# Nanobody substitutions against a Pocillopora BTB domain-containing protein

The target is a BTB domain-containing protein from Pocillopora.

Target sequence: MMLSPRKTEEEEGKEDLTNNQLDFSQPWHFSDVVLKVEEERFHVHRSILSMWSPTFSKMFTSGFREKTAEEVPLPGKIASQIREMLLAIYPTSAKEIDDENYSFLLDLAREYMIEKLTEKCEDFLIHKLRWPRQQHSSQCLDLLVTAQSYNLERLQEECIKNAGNLSRQELNSHSKRHEILLPNYRKLVDGIMERMENKLMELQRHSSGFGLY

Starting nanobody, numbered sequentially along the chain: QVQLVESGGGLVQAGGSLRLSCAASRRISDLYTMAWFRQAPGKEREFVAKISDYRGRKTYGDSVKGRFTISRDNAEYLVYLQMDSLKPEDTAVYYCAASERFFTSTSEEKFDYWGQGTQVTVSS

Predicted structure:
């Protein structure tokens, strides 16, 4: 019999998610490759990285890498950011996306083609956009441009939905207006037009009331 | 400015229970992450529990796991800390803290808003 979900599953899952200081610095259970980043070494698993990343999969199966396969350098990467990426994708750590890591994790997920990590970042940003409910239209447009650059389809739709008080003047004066792709721009304009039509209908109802003397 | 006010502290026998409350201003709906910290005499402030709106995540300090439960009542703008199986080592001033951001860190520097604290004393 399982204990209450709160005592059994939530506490164990949260400890796994929140306390994972996985120490990649030493070989561990079936680790079979080392990522060299700056001066740090990360002992990791080809199978896990390949399952999450077509880019790592190809890296590990290329013929020239087989003879030097025990260590793979990642030049130009920042060790602390690679650590965050590994913590986010490893099942035992599953580190959460947050306001401090999402931006560079999006970049890394794009570079290494880690679609599941991109989805986690998108889920986080969608949740943040929905809460708090009072979103500034300028912030929604900034996030729309970001969502376009990373091809985040669900986030694009959410940004357009949550631009509920966007005016024509706000759209036309936004500093990144020209970065908004035409299909999304049309949806934004359609929303503006719909809100204006609804206001006109409300004004016409009130004007009819004035005419009754 | 957000104001946080703790209540529910007091004296309790070892093995007993207390429920702390933290009330916030009307802006609590903008407080993405809420937490409890404590400070025993002569010791550094210690993380106790954290709750956020992102996926209902709750995090506990190692010394309180299984005994303390954090919860949130968005309708009443309240955060609670249910403390069960209390030990003399739980004696401390308990502080409510909040942030407008979500983060996985439990570091006190991440929290911008703090209450004045409520005393909890556990007698043997």
């Amino acid at each position: 019999m399982m204990l209450s979900p709160r005592k059994t599953e939530e506490e164990e899952g949260k400890e796994d998610l929140t306390n994972n200081q996985l120490d990649f610095s030493q070989p561990w259970h079936f680790s079979d490759v080392v990522l060299k980043v700056e001066e740090e070494r990360f002992h990791v698993h080809r199978s896990i990285l390949s399952m999450w990343s077509p880019t790592f999969s190809k890296m590990f199966t290329s013929g020239f890498r087989e003879k030097t396969a025990e260590e793979v350098p990642l030049p130009g990467k920042i060790a602390s950011q690679i650590r965050e990426m590994l913590l986010a994708i490893y099942p035992t750590s599953a580190k959460e996306i947050d306001d401090e890591n999402y931006s560079f994790l999006l970049d890394l997920a794009r570079e290494y083609m880690i679609e599941k990590l991109t989805e986690k970042c998108e889920d986080f940003l969608i949740h943040k956009l929905r809460w708090p409910r009072q979103q500034h239209s300028s912030q929604c447009l900034d996030l729309l441009v970001t969502a376009q650059s990373y091809n985040l389809e669900r986030l694009q739709e959410e940004c357009i939905k949550n631009a509920g008080n966007l005016s024509r003047q706000e759209l036309n004066s936004h500093s990144k207006r020209h970065e908004i792709l035409l299909p999304n721009y049309r949806k934004l304009v359609d929303g503006i037009m719909e809100r204006m039509e609804n206001k006109l209908m409300e004004l016409q109802r009130h004007s009819s009331g004035f005419g009754l003397y | 400015q957000v104001q946080l006010v703790e209540s529910g502290g007091g004296l309790v026998q070892a093995g007993g229970s207390l429920r702390l409350s933290c009330a916030a201003s009307r802006r609590i709906s903008d407080l993405y992450t809420m937490a409890w910290f404590r400070q025993a005499p002569g010791k550094e402030r210690e993380f106790v529990a954290k709750i956020s709106d992102y996926r209902g995540r709750k995090t506990y300090g190692d010394s309180v796991k299984g005994r303390f439960t954090i919860s949130r009542d968005n309708a009443e703008y309240l955060v609670y800390l249910q403390m069960d199986s209390l030990k003399p080592e739980d004696t401390a001033v308990y502080y409510c803290a909040a942030s407008e951001r979500f983060f996985t860190s439990t570091s006190e520097e991440k929290f911008d808003y703090w209450g004045q604290g409520t005393q909890v004393t556990v007698s043997s």

All structures and changes in binding described here come from computation, not measurement.

## 1. T104Y

T104Y, in the nanobody's CDR3, is predicted to be deleterious. The original threonine lies against target K95 and E96 and forms a backbone hydrogen bond with D98. The mutant has no reliable binding pose, possibly because the ring is too bulky here.

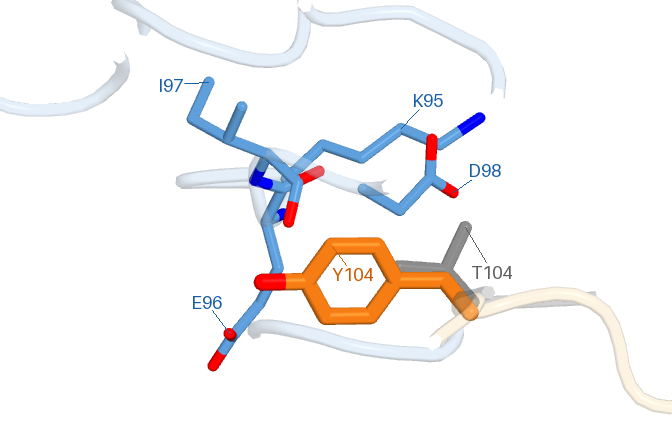
T104Y overlaid on the earlier pose near target K95, E96 and D98, with the old side chain gray, the new one orange and target residues blue. Throughout, dashed lines are the polar contacts of just the one model drawn; the discussion ignores those that don't recur across predictions.

## 2. Y54F

The CDR2 substitution Y54F is also predicted to be deleterious. Y54 rests against target E96, F124 and H127, whereas the mutant cannot be placed with confidence. Only the hydroxyl is removed, so that group may matter, although no specific hydrogen bond explains why.

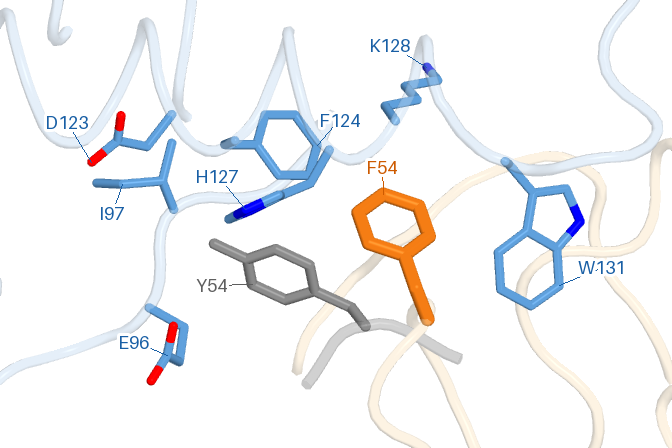
Y54F beside target E96, F124 and H127.

## 3. F103V

F103V, in CDR3, is predicted to be strongly deleterious. The phenylalanine lies against target E100, and with valine the binding mode is uncertain. A short, branched side chain may be unable to replace the ring's broad surface.

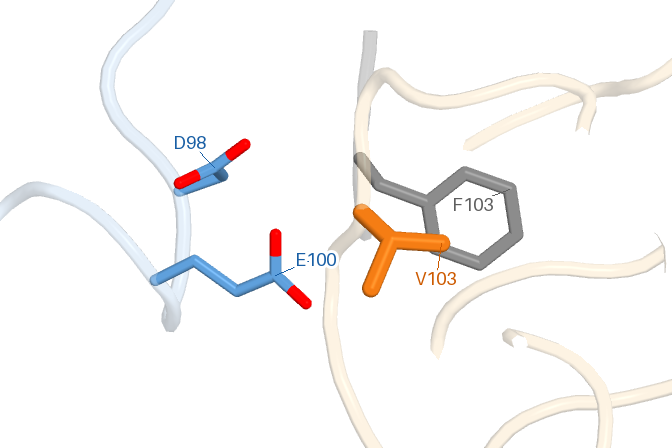
F103V beside target D98 and E100.

## 4. Y54M/F103R

Together, Y54M/F103R are predicted to be strongly deleterious. They remove the rings that meet target E96, F124 and H127 (Y54) and target E100 (F103). Arginine could in principle pair with that glutamate, but no dependable complex emerges, and the substitutions' effects cannot be separated.

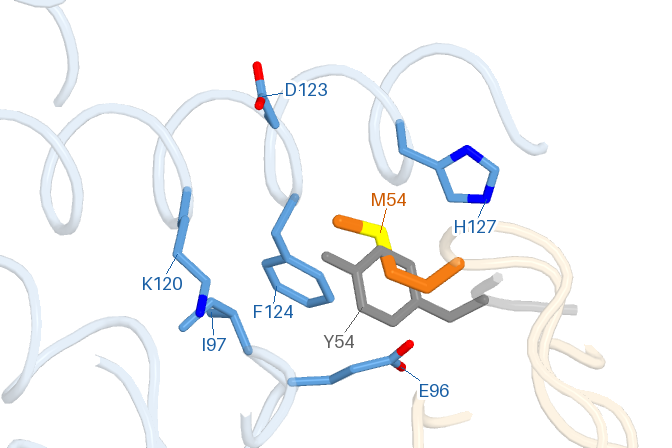
Y54M near target E96, F124 and H127.

## 5. Y54M/R55S/R57Q

The CDR2 mutant Y54M/R55S/R57Q is predicted to be strongly deleterious, and its pose is unresolved. Besides losing the Y54 ring, it gives up R57, which forms a salt bridge with target E96, and R55, which grazes it. Removing positive charge beside this glutamate plausibly contributes.

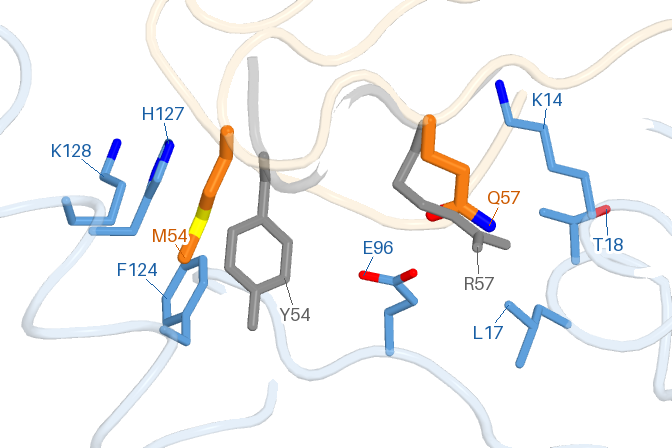
Y54M and R57Q overlaid on the earlier pose near target E96, F124 and H127.

## 6. Y54R

Y54R alone is predicted to be strongly deleterious and yields no trustworthy pose. Despite the nearby target E96, a flexible cation is probably a poor replacement for a ring against target F124 and H127. Every mutant so far at this position suggests a preference for tyrosine.

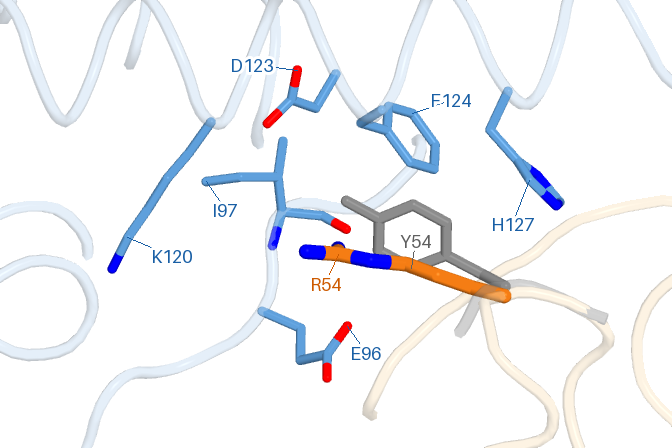
Y54R near target E96, F124 and H127.

## 7. L31I/Y32N/T104R

L31I/Y32N/T104R is predicted to be strongly deleterious. In CDR1, L31 only brushes target W131, but Y32 hydrogen-bonds to H127 and packs against H127, K128 and W131. Losing that ring or lengthening residue 104 beside target K95 could be responsible, but no reliable pose is available to decide.

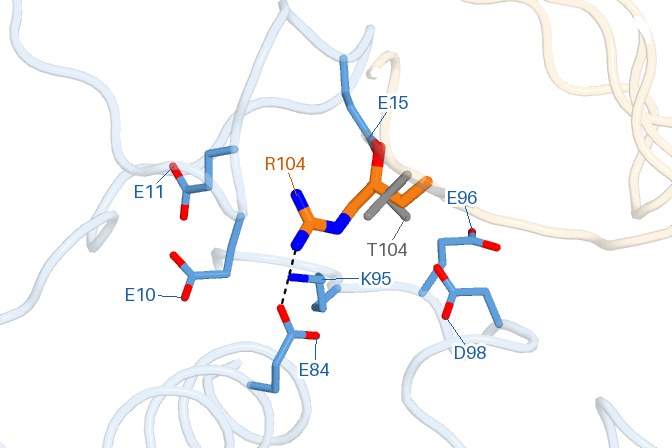
T104R near target K95, E96 and D98.

## 8. I28E/D53Y/K58A

I28E/D53Y/K58A is predicted to be beneficial and becomes the baseline, the design on which further mutants are built. The pose shifts. In CDR2, A58 packs against target G13 and hydrogen-bonds backbone to backbone with K14, which K58 only grazed. Y53 keeps the aspartate's contact with target W131 but loses its backbone hydrogen bond with H127. In CDR1, E28 brushes target Q134, where isoleucine had no steady contact.

Nanobody R19 gains a salt bridge with target E10, I51 meets G13, and D30 meets P132. Nanobody Y54 and K110 stop packing against target E96 and E100, respectively. Removing a long cation near target K14 may let the backbones approach, though no substitution is tested alone.

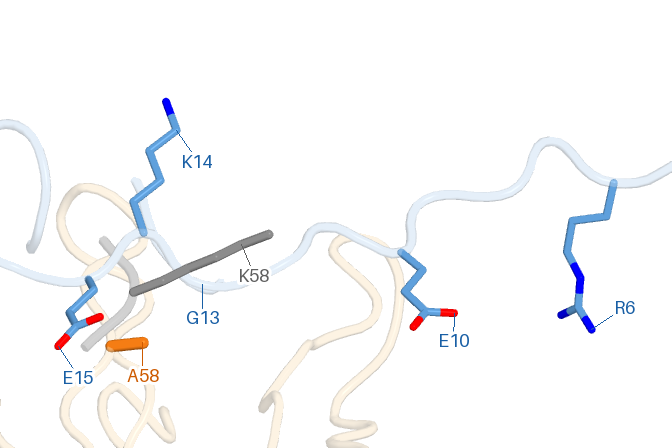
K58A beside target G13, K14 and E15.

## 9. R27N/E28H/R101E

The mutant R27N/E28H/R101E is predicted to be strongly deleterious and lacks a credible pose. CDR1 residues R27 and E28 only skim target Q134, whereas CDR3 residue R101 contacts D99 and forms a salt bridge with target E100. Reversing the charge beside these acids is the likeliest cause, though it is not isolated.

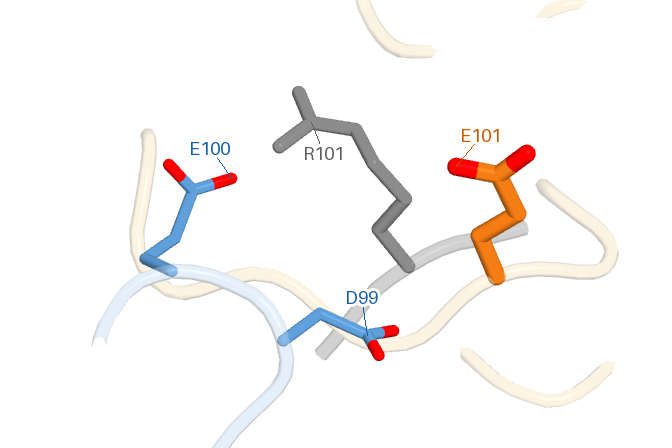
R101E beside target D99 and E100.

## 10. L31Y

L31Y is predicted to be strongly deleterious, leaving the binding mode uncertain. L31 has no steady target contact in the baseline, so lost contacts do not explain the result. The leucine may instead help shape CDR1.

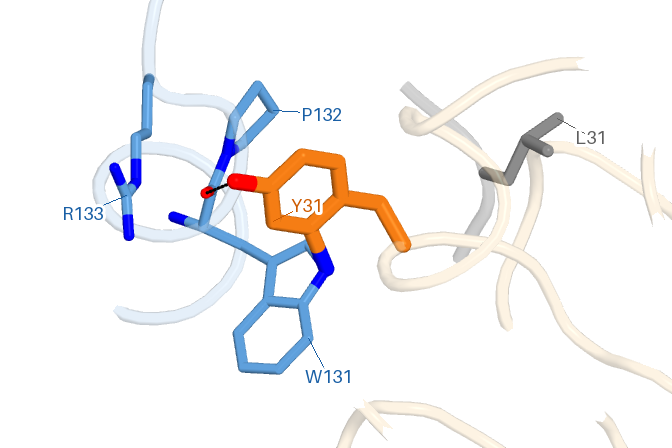
L31Y near target W131, P132 and R133.

## 11. D30N/L31R

The CDR1 pair D30N/L31R is predicted to be deleterious. R31 takes over the contact with target P132 from residue 30, which now only grazes W131. Nanobody Y32 stops packing against target K128 and W131, and R72 loses a salt bridge with E11. New contacts from R101 and K110 to target E100 apparently do not compensate.

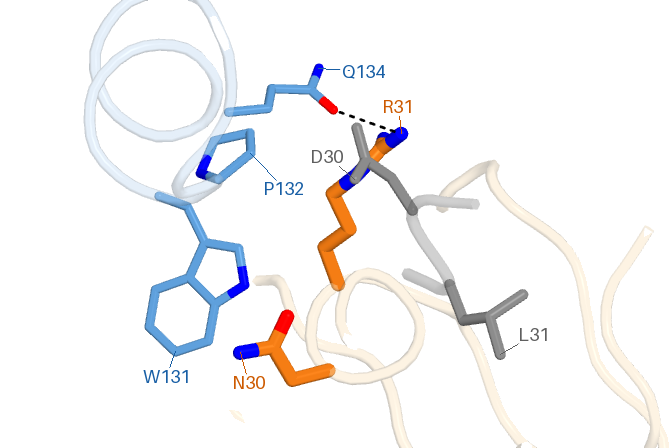
D30N and L31R near target W131, P132 and Q134, with the earlier nanobody overlaid on the new pose.

## 12. Y32Q/R101N/T104L

Y32Q/R101N/T104L is predicted to be deleterious. Q32 barely reaches target K128 and W131, losing the tyrosine's packing and its hydrogen bond to the K128 backbone. N101 keeps target D99 but loses the salt bridge with target E100, against which nanobody K110 now packs. L104 preserves the contacts with target K95 and D98, so the other substitutions are the likelier causes.

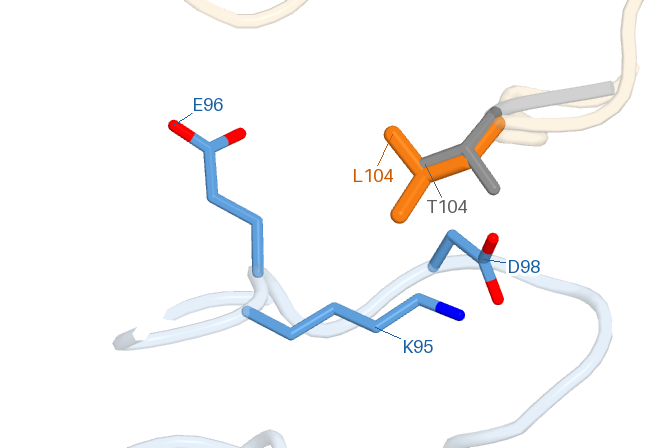
T104L beside target K95, E96 and D98.

## 13. Y32D/Y53G/A58K

Y32D/Y53G/A58K is predicted to be deleterious. Without their rings, residues 32 and 53 make only glancing contact with target W131, and the restored K58 loses hold of G13 and K14. The pose shifts, undoing the contacts of nanobody R19, D30 and I51 with target E10, P132 and G13. Both reduced aromatic packing and the longer residue 58 may contribute.

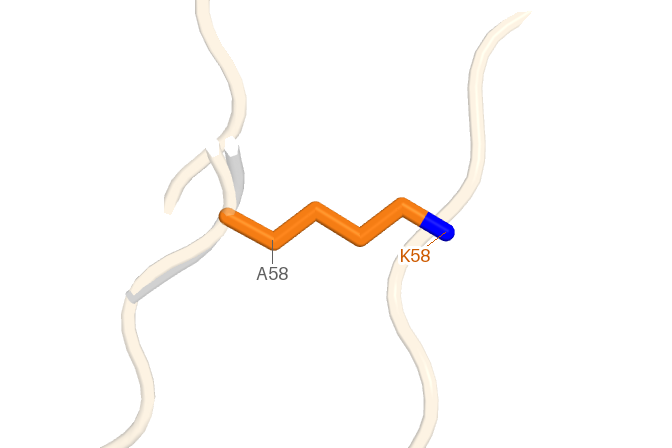
A58K, with the earlier nanobody overlaid on the new pose and no target residue close enough to draw.

## 14. L31G

L31G is predicted to be deleterious. The glycine grazes target W131, but nanobody D30, Y32 and R72 lose their packing on target P132, packing on K128 and salt bridge with E11, respectively. As with the other mutants at this position, an indirect effect on CDR1 shape is plausible.

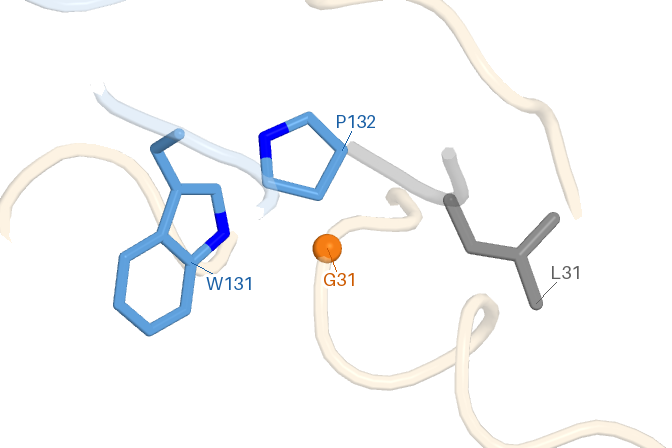
L31G near target W131 and P132.

## 15. T104A

T104A is predicted to be beneficial and joins the baseline. Alanine only brushes target K95 and D98, giving up threonine's packing and backbone hydrogen bond. However, nanobody Y32 now packs against and hydrogen-bonds to target H127, and Y54 regains E96, while A75 loses E9. A smaller residue may let the other loops settle better, consistent with no larger replacement having helped.

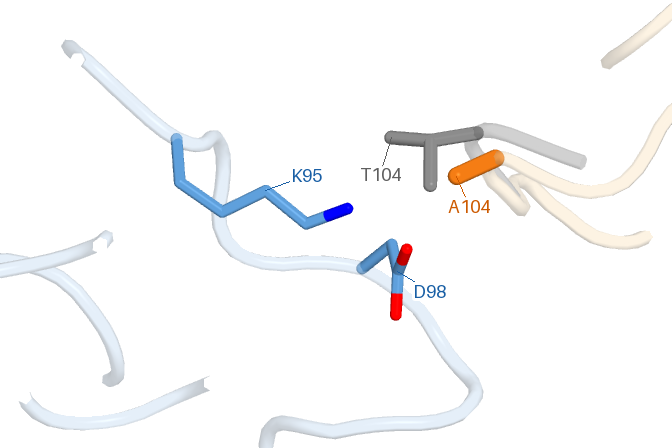
T104A beside target K95 and D98.

## 16. D30G/Y53F

D30G/Y53F is predicted to be beneficial and is carried forward. D30 only skims the target loop around W131, whereas G30 hydrogen-bonds backbone to backbone with P132. F53 keeps target W131 but loses H127. Nanobody E28 gains packing against target P132 and R133, and Y32 against F124, while Y54 loses E96 and N74 loses a hydrogen bond to E11. Glycine's flexibility may bring CDR1 closer, but its contribution is not isolated.

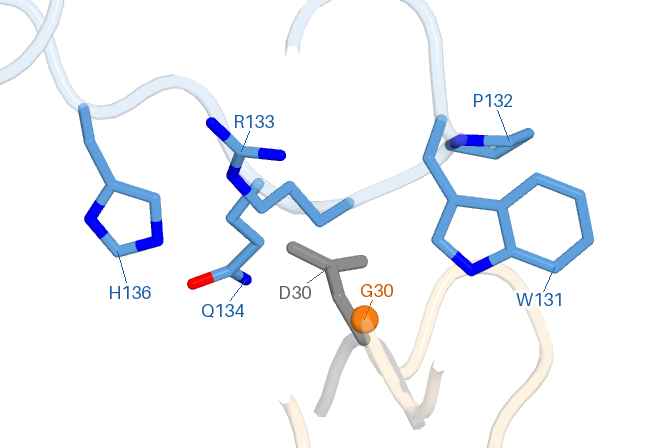
D30G near target W131, P132, R133 and Q134.

## 17. E28T/F53G/A58T

The combination E28T/F53G/A58T is predicted to be deleterious. T28 trades packing against target P132 and R133 for a slight touch of Q134. G53 exchanges W131 packing for a backbone hydrogen bond with H127, and T58 loses target G13 and the backbone bonds to K14 and D16. In the shifted pose, nanobody R72 and N74 reach target W131, but R19, G30 and L31 lose their bonds to target E10, P132 and W131.

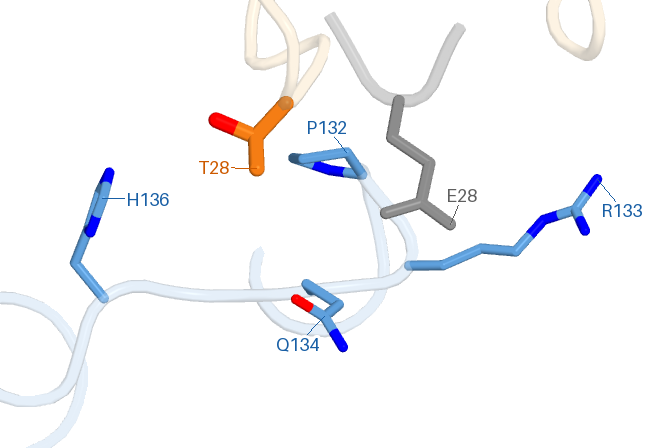
E28T near target P132, R133 and Q134.

## 18. S29V/Y32M/A58Y

S29V/Y32M/A58Y is predicted to be strongly deleterious. In CDR1, V29 loses a faint contact with target P132, and M32 keeps W131 but loses F124, H127 and K128. Y58 retains alanine's contacts and adds target E15, although nanobody I51 and I70 lose G13, and E28 loses R133. Removing the Y32 ring is a plausible main cause, but this remains an inference.

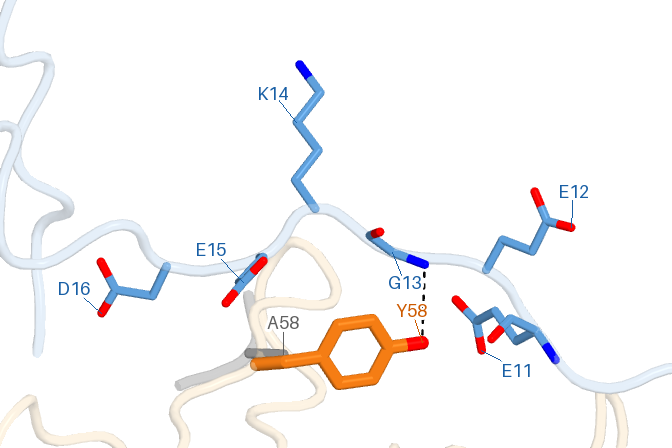
A58Y beside target G13, K14, E15 and D16.

## Final design and target preferences

The best design is mutant 16, which carries I28E/D30G/D53F/K58A/T104A. It has a confidently modelled interface and is predicted to bind far better than the starting nanobody.

Final sequence: QVQLVESGGGLVQAGGSLRLSCAASRRESGLYTMAWFRQAPGKEREFVAKISFYRGRATYGDSVKGRFTISRDNAEYLVYLQMDSLKPEDTAVYYCAASERFFASTSEEKFDYWGQGTQVTVSS

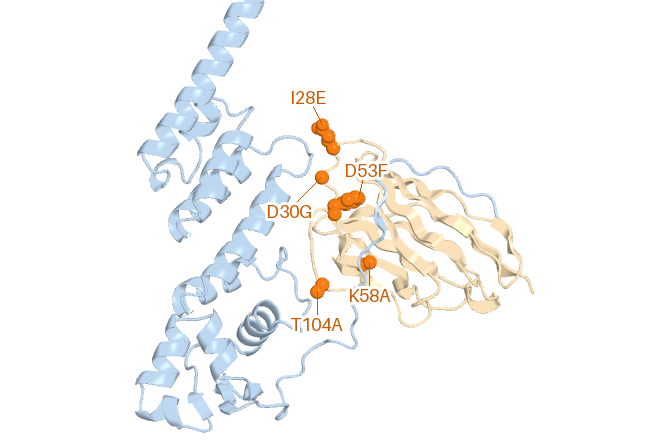
The final complex, with the target pale blue, the nanobody pale orange and side chains that differ from the start as orange spheres.

The predictions favor aromatic side chains against target F124, H127, K128 and W131: tyrosine at nanobody positions 32 and 54, and a ring at 53. In CDR3, F102 covers target E96 to D99 and F124, though it is never varied, and F103 lies against target E100. Positive charge appears to suit the acidic surface, with nanobody R55 and R57 at target E96, R101 at D99, K110 at E100, and framework R19 and R72 at E10 and E11.

Small residues are favored where the chains approach closely: nanobody G30 at target P132, A58 along G13 to D16, and A104 near K95. Only A104 is supported by a single substitution. The others, like nanobody E28 at target P132 and R133, arrive in combinations.

The predictions disfavor removing the interface rings, placing an acid at nanobody position 101, enlarging residue 104 or replacing L31, whose importance is not apparent from its direct contacts.